The target is a helix-turn-helix transcriptional regulator, or possibly one domain of it.

Target sequence: MVNIQQQLGSRLRTFRLIREYSIEELAHKAGLNPAHLGKIERGERNFTIQSLDRIVKALGISYAALFSFEDKIPPVENPTILKTVSYLTEMTAKEQEHIYRTVQMLSSKK

Starting binder sequence: HDGEEGEMTEEERQRQIRELLEIMVEIQEAFMQAMARAAERGDEELLQRLFNLYEQLMEILAEELAALQ

Co-folded model of the target and the binder:
């Protein structure tokens, strides 16, 4: 199984790319060295709880969003998926629910 | 506790402990929400992943708290 550093690092990178922040921009907002943040995202360096919290707060996400692994956030290199997520963040909860149900119907078709 | 002289003031140590405890509460609340959603879906694999992740984070947090005492 993927270790905790890799699991959370991958999630943090996904949220950073959704926010369209460079590593340098996010590191500045979080008060971290950019090389350090890059290693955290790749799971190459252990994080402290305090450094994790700085990143989460700088991204403007909740821990609830960070831990929503049921969404199975796709690879960060897919621009269509990243753009779609960006649009969803600007929608109302009602619109998001409608899109969610549409995606469920399409995925069940195989 | 007067065993840690010279590196950190007592005020700063208490501040860091409070910060970690506040983060702990946020993480616990988030995991409770995530586990409730996984349980509602009957997703036992996700529940196991969430339990494992929670245990690892709480272990890291406990180590950081211990280092401040």
């Amino acid at each position: 199984m993927v270790n905790i550093q890799q699991q959370l690092g991958s999630r943090l990178r996904t949220f950073r790319l959704i926010r369209e922040y460079s590593i340098e921009e996010l590191a500045h907002k979080a008060g971290l060295n950019p090389a350090h943040l890059g290693k955290i995202e790749r799971g190459e360096r252990n994080f402290t709880i305090q450094s994790l919290d700085r990143i989460v707060k700088a991204l403007g996400i909740s821990y609830a969003a960070l831990f929503s692994f049921e969404d199975k956030i796709p690879p960060v290199e897919n621009p269509t998926i990243l753009k779609t997520v960006s649009y969803l963040t600007e929608m109302t909860a009602k619109e998001q629910e409608h899109i969610y149900r549409t995606v469920q119907m399409l995925s069940s078709k195989k | 506790h007067d065993g840690e002289e010279g590196e950190m003031t007592e005020e700063e140590r208490q501040r860091q402990i409070r910060e970690l405890l506040e983060i702990m509460v946020e993480i616990q609340e988030a995991f409770m929400q995530a586990m409730a959603r996984a349980a509602e879906r009957g997703d036992e694999e996700l529940l196991q992943r969430l339990f494992n992740l929670y245990e690892q984070l709480m272990e890291i947090l406990a180590e950081e708290l211990a280092a401040l005492q």

All the structures and binding effects that follow come from a computer model's assessment of the interface, not from experiment.

We begin with Ile23Phe/Arg41Ser, and the modelled interaction gets much weaker. In the parent, our best design at any given moment, Ile23 on the binder's first helix rests against the target's Ile49, Asp53 and Tyr63, while Arg41 lies alongside the target's Glu70. The model cannot place this variant reliably, so we have no new contacts to inspect. A phenyl ring may be too bulky for position 23, but with two mutations made together we cannot assign the blame.

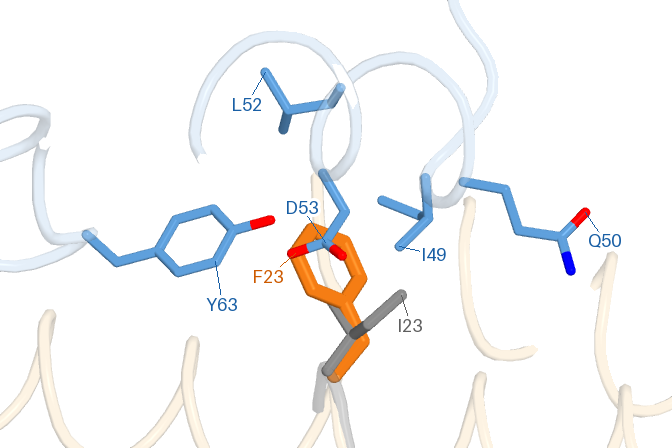
Ile23Phe, overlaid on the parent's pose near target Ile49, Asp53 and Tyr63, with the old side chain gray, the new one orange and target residues blue. In every panel, a dashed line is a polar contact in that particular model; the discussion ignores those that don't recur across predictions.

Next comes Leu57Trp, which brings a large predicted loss. Leu57, on the binder's second helix, nestles among the target's Ile4, Leu8, Phe47 and Phe67. With tryptophan there, no trustworthy arrangement of the complex emerges. Both side chains are hydrophobic, so the likely trouble is size and shape: a broad, rigid indole in a space that suits leucine.

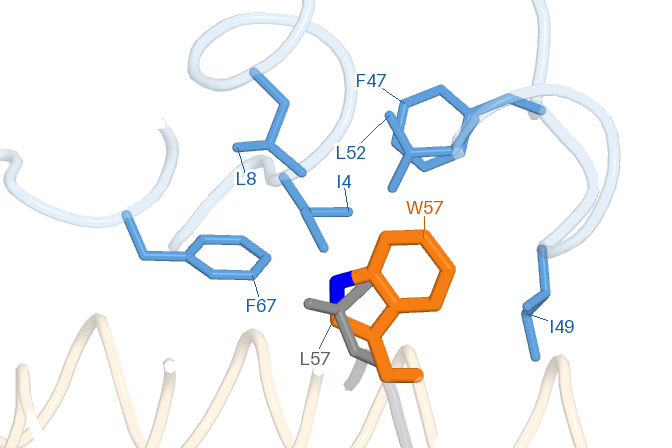
Leu57Trp among target Ile4, Leu8, Phe47 and Phe67.

With Ala34Gln/Asn52Glu, the binder is about as likely to bind as before, by the model. Ala34, on the first helix, only grazes the target's Phe67. Glutamine reaches further, lying against Phe67 and Ser68 and hydrogen bonding to the backbone of Ala64. Binder position 52 has no lasting contact with the target in either form. Elsewhere, the binder's Arg49 picks up the target's Gln7 and Phe69, and its Leu53 trades Leu8 for Gln7. New contacts, then, need not add up to a better design, and we keep the parent.

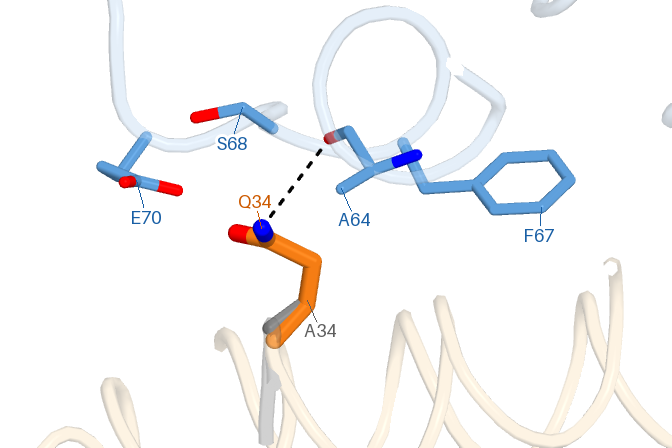
Ala34Gln beside target Ala64, Phe67 and Ser68.

Leu20Thr makes the binder far less likely to bind, according to the model. Leu20 sits on the first helix and covers the target's Ile49 and Gln50, and the threonine variant has no dependable docking position. Threonine is shorter, more polar and less comfortable in a helix, so it plausibly fails to provide the nonpolar cover that leucine gives Ile49.

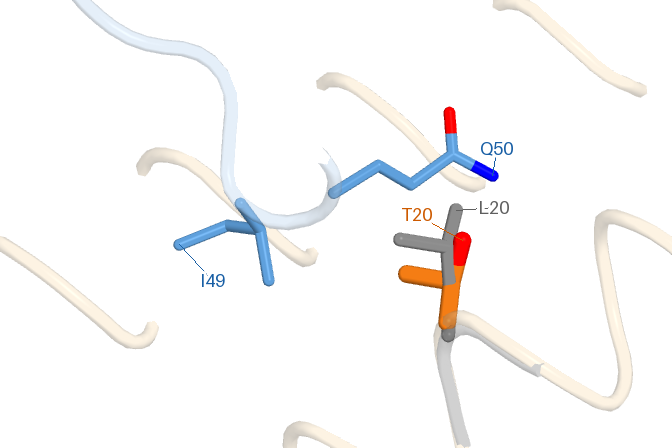
Leu20Thr, overlaid on the parent's pose next to target Ile49 and Gln50.

For Leu53Val/Glu64Gln, the predicted interaction is essentially unchanged. On the second helix, Leu53 touches the target's Ile4, Leu8, Phe67 and Phe69, and the shorter valine retains only Ile4 and Phe69. Further along, glutamine at 64 does what glutamate did, lying against the target's Thr48 and Ile49 and hydrogen bonding to the Ile49 backbone, and it adds a hydrogen bond to Gln50. That suggests the backbone bond needs no negative charge. The mutations may each be harmless or may offset one another, and neither is carried forward.

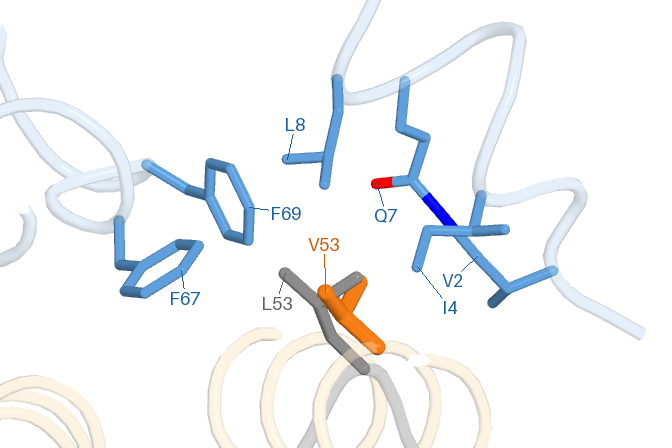
Leu53Val near target Ile4, Leu8, Phe67 and Phe69.

Now take Gln33Glu/Ile60Met, for which the model predicts a gain. Position 33, on the first helix, just brushes the target's Ala64 both before and after. On the second helix, Ile60 touches only the target's Ile49, whereas the longer, flexible methionine spreads across Phe47, Thr48 and Ile49. The binder's Glu64 also gains a hydrogen bond to the Gln50 backbone, while its Leu57 lets go of Leu8. Methionine's wider reach is the more tempting explanation, although the pair is not separated here. This variant becomes the parent.

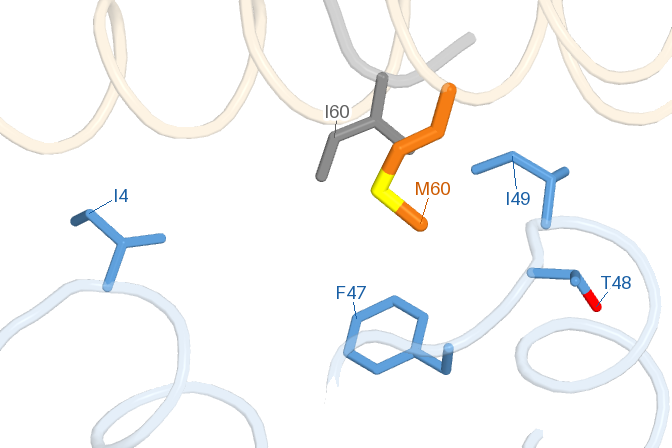
Ile60Met against target Phe47, Thr48 and Ile49.

Arg41Phe leaves the computed score about level. The binder's arginine lies beside the target's Glu70, and phenylalanine makes no persistent contact at all. Arg41 therefore seems dispensable, which points toward Ile23Phe as the main problem in our first variant, though serine itself is untested alone. The parent stays.

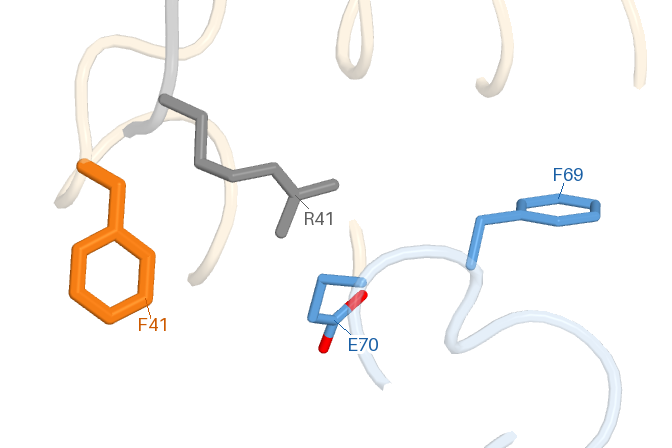
Arg41Phe near target Phe69 and Glu70.

Ile27Leu/Glu64Val is far inferior by the computed score. In the parent, Ile27 on the first helix leans on the target's Tyr63 and Phe67, and Glu64 hydrogen bonds to the backbone of the target's Ile49 and Gln50. The variant's binding geometry is too uncertain to read. Valine's side chain cannot make those hydrogen bonds, and leucine branches at a different carbon from isoleucine, so either mutation could be responsible.

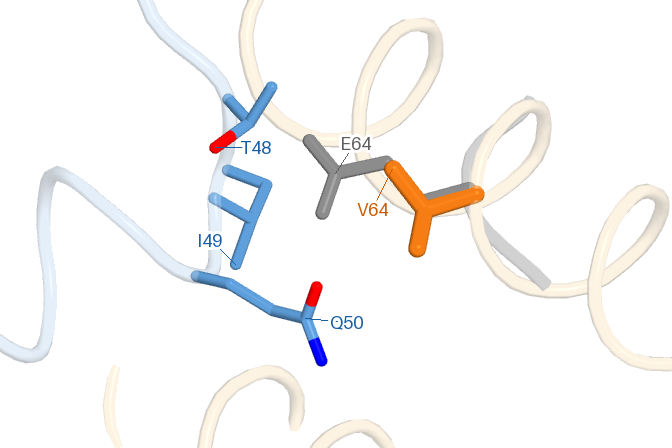
Glu64Val, overlaid on the parent's pose by target Thr48, Ile49 and Gln50.

When we combine Ile23His/Ile27Leu, the modelled interaction weakens sharply. These isoleucines sit a turn apart on the binder and together cover the target's Ile49, Asp53, Tyr63 and Phe67. Again the model settles on no credible complex. Histidine puts a polar ring in place of an aliphatic side chain, which could spoil the fit. Leu27 is shared with the previous variant and is also suspect, but neither variant isolates it.

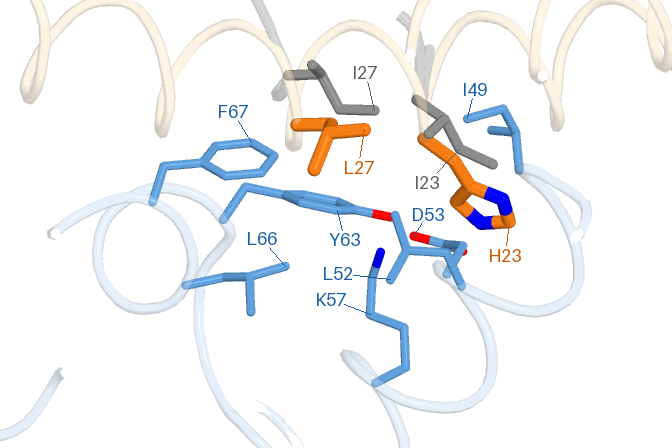
Ile23His/Ile27Leu, overlaid on the parent's pose near target Ile49, Asp53, Tyr63 and Phe67.

The outcome for Ile23Leu/Leu46Glu is a predicted loss. Leucine at 23 keeps isoleucine's partners on the target, Ile49, Asp53 and Tyr63. On the second helix, glutamate at 46 still touches the target's Phe69, as this parent's leucine does, but it brings a negative charge close to the target's Glu70. Repulsion is a reasonable explanation, although a subtly poorer fit at 23 could contribute.

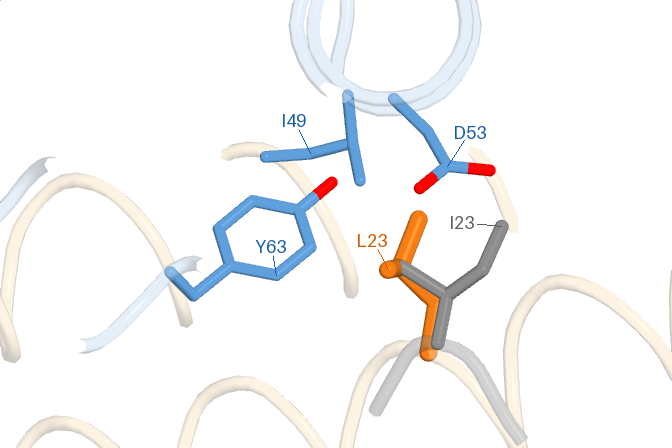
Ile23Leu against target Ile49, Asp53 and Tyr63.

After Leu57Pro, binding is much less likely in the model's view. In this parent, Leu57 meets the target's Phe47, Ile49 and Phe67, while proline reaches only Ile4. The effects spread: the binder's Ala30 loses Phe67, its Leu50 loses Phe69, and its Glu64 loses the bond to the Gln50 backbone. Proline lacks the amide hydrogen that a helix relies on, so it probably distorts the second helix as well as underfilling the site.

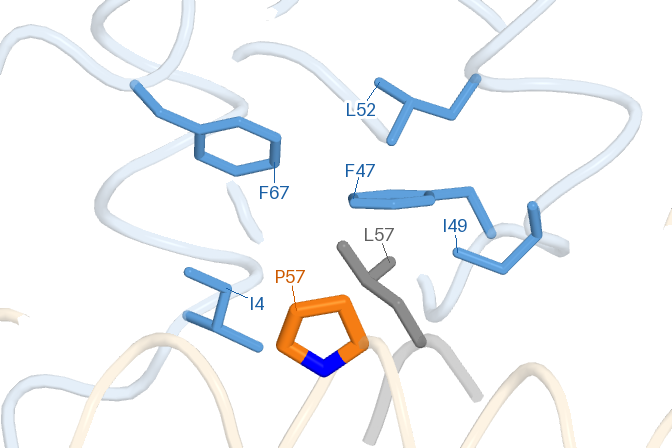
Leu57Pro among target Ile4, Phe47, Ile49 and Phe67.

We turn to Ala30Gly, and the modelled interaction gets stronger. Ala30, on the first helix, presses against the target's Tyr63, Ala64 and Phe67, which glycine only skims. Its neighbours, however, engage more: the binder's Ile27 reaches Ile49, Glu33 settles against Ala64, and Arg37 hydrogen bonds to the Ala64 backbone. In exchange, the binder's Ile23 gives up Tyr63 and its Glu64 gives up the Gln50 backbone bond. Glycine usually destabilizes a helix, but here removing a methyl group may let the helix sit closer to the target. This is our new parent.

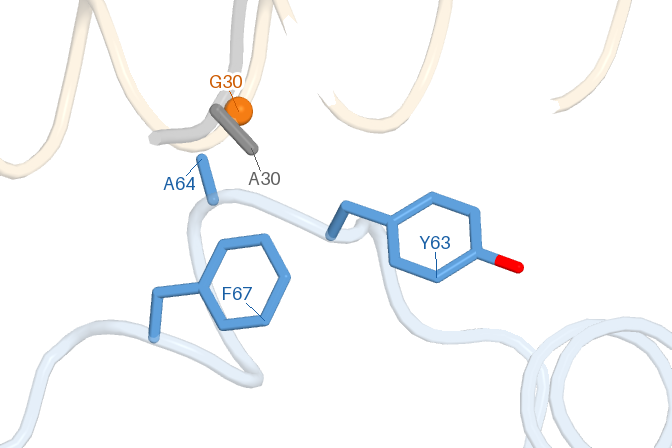
Ala30Gly facing target Tyr63, Ala64 and Phe67.

Leu53Ile yields neither a predicted gain nor a predicted loss. Like valine earlier, isoleucine on the binder keeps the target's Ile4 and Phe69 and drops Leu8 and Phe67. Those deeper contacts apparently matter little from this position, and we stay with leucine.

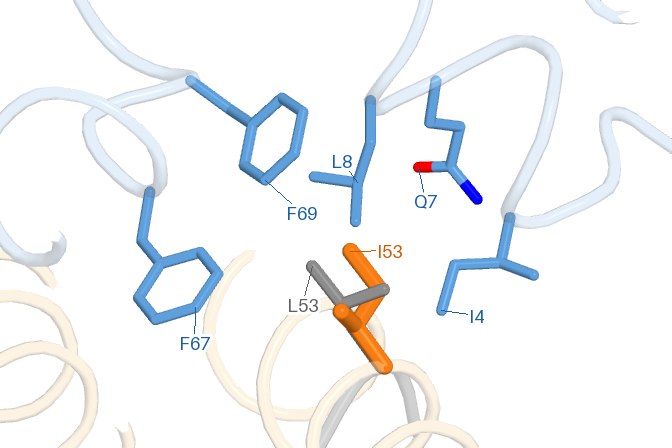
Leu53Ile near target Ile4, Leu8, Phe67 and Phe69.

Leu53Ile/Glu55Arg is likewise on a par with the parent by the computed score. Ile53 again touches the target's Ile4 and Phe69. Position 55, also on the second helix, stays clear of the target with either charge, which probably explains why the reversal goes unnoticed. We adopt neither mutation.

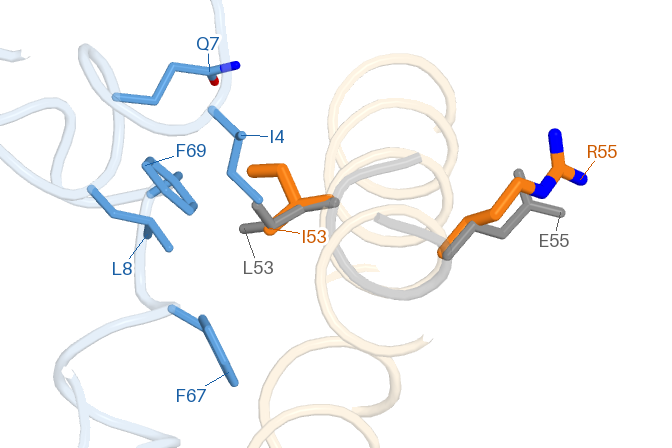
Leu53Ile/Glu55Arg, with target Ile4, Gln7, Leu8, Phe67 and Phe69.

With Glu64His, the model predicts a loss. The binder's glutamate lies along the target's Thr48 and Ile49 and hydrogen bonds to the Ile49 backbone, whereas histidine touches only Gln50. The binder's Ile23 gains Gln50 too, but its distant Arg37 loses both the Ala64 backbone bond and a salt bridge to Glu70. Since the glutamine variant kept the Ile49 bond and held level, we can infer that position 64 needs a flexible side chain able to reach that backbone.

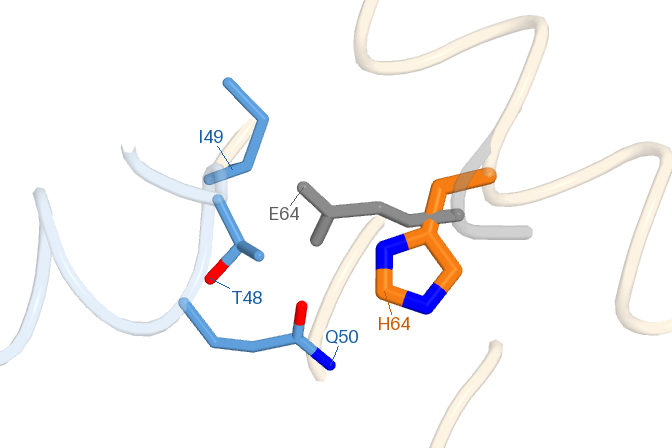
Glu64His beside target Thr48, Ile49 and Gln50.

Ile27Thr is inferior to the parent by the computed score. The binder's Ile27 spans the target's Ile49, Tyr63 and Phe67, and threonine retains only Tyr63. The binder's Glu19 gains a hydrogen bond to Gln50, while its Arg37 loses the one to the Ala64 backbone. Threonine branches like isoleucine but is shorter and carries a hydroxyl, so it probably covers this hydrophobic surface poorly.

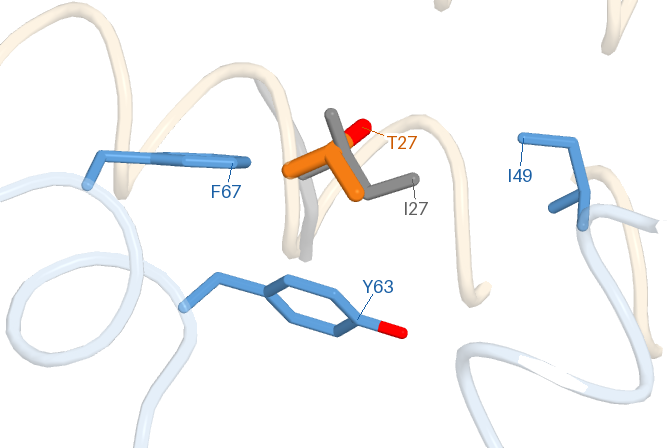
Ile27Thr near target Ile49, Tyr63 and Phe67.

The best design overall is therefore Ala30Gly/Gln33Glu/Ile60Met. It is predicted to bind better than the starting design, and the model is confident in its interface.

Final binder sequence: HDGEEGEMTEEERQRQIRELLEIMVEIQEGFMEAMARAAERGDEELLQRLFNLYEQLMEMLAEELAALQ

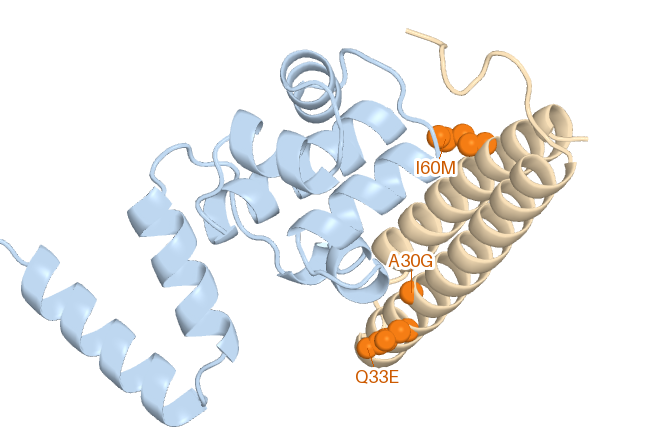
The whole final complex, with the target pale blue, the binder pale orange and the mutated side chains as orange spheres.

So what does this target want? The predictions favor two helices that cover its Ile49, Tyr63 and Phe67 with well-fitted aliphatic side chains. On the binder, that means leucine at 20 and 57 and isoleucine at 27, and probably isoleucine at 23. They favor glycine over alanine at 30, and methionine at 60 reaching the target's Phe47, though methionine is tested only together with Glu33. Binder position 53 accepts leucine, isoleucine or, apparently, valine against the target's Ile4 and Phe69.

At the edges, the predictions favor glutamate, or probably glutamine, at binder position 64 to bond with the target's Ile49 backbone, and the best design uses Arg37 to engage the target's Ala64, Ser68 and Glu70. Binder positions 34, 41, 52 and 55 appear tolerant of the changes tried. The model argues against threonine at 20 or 27, tryptophan or proline at 57, and histidine at 64. Less certainly, because these mutations come in pairs, it also discourages rings at 23, leucine at 27, valine at 64, and a negative charge at 46 next to the target's Glu70.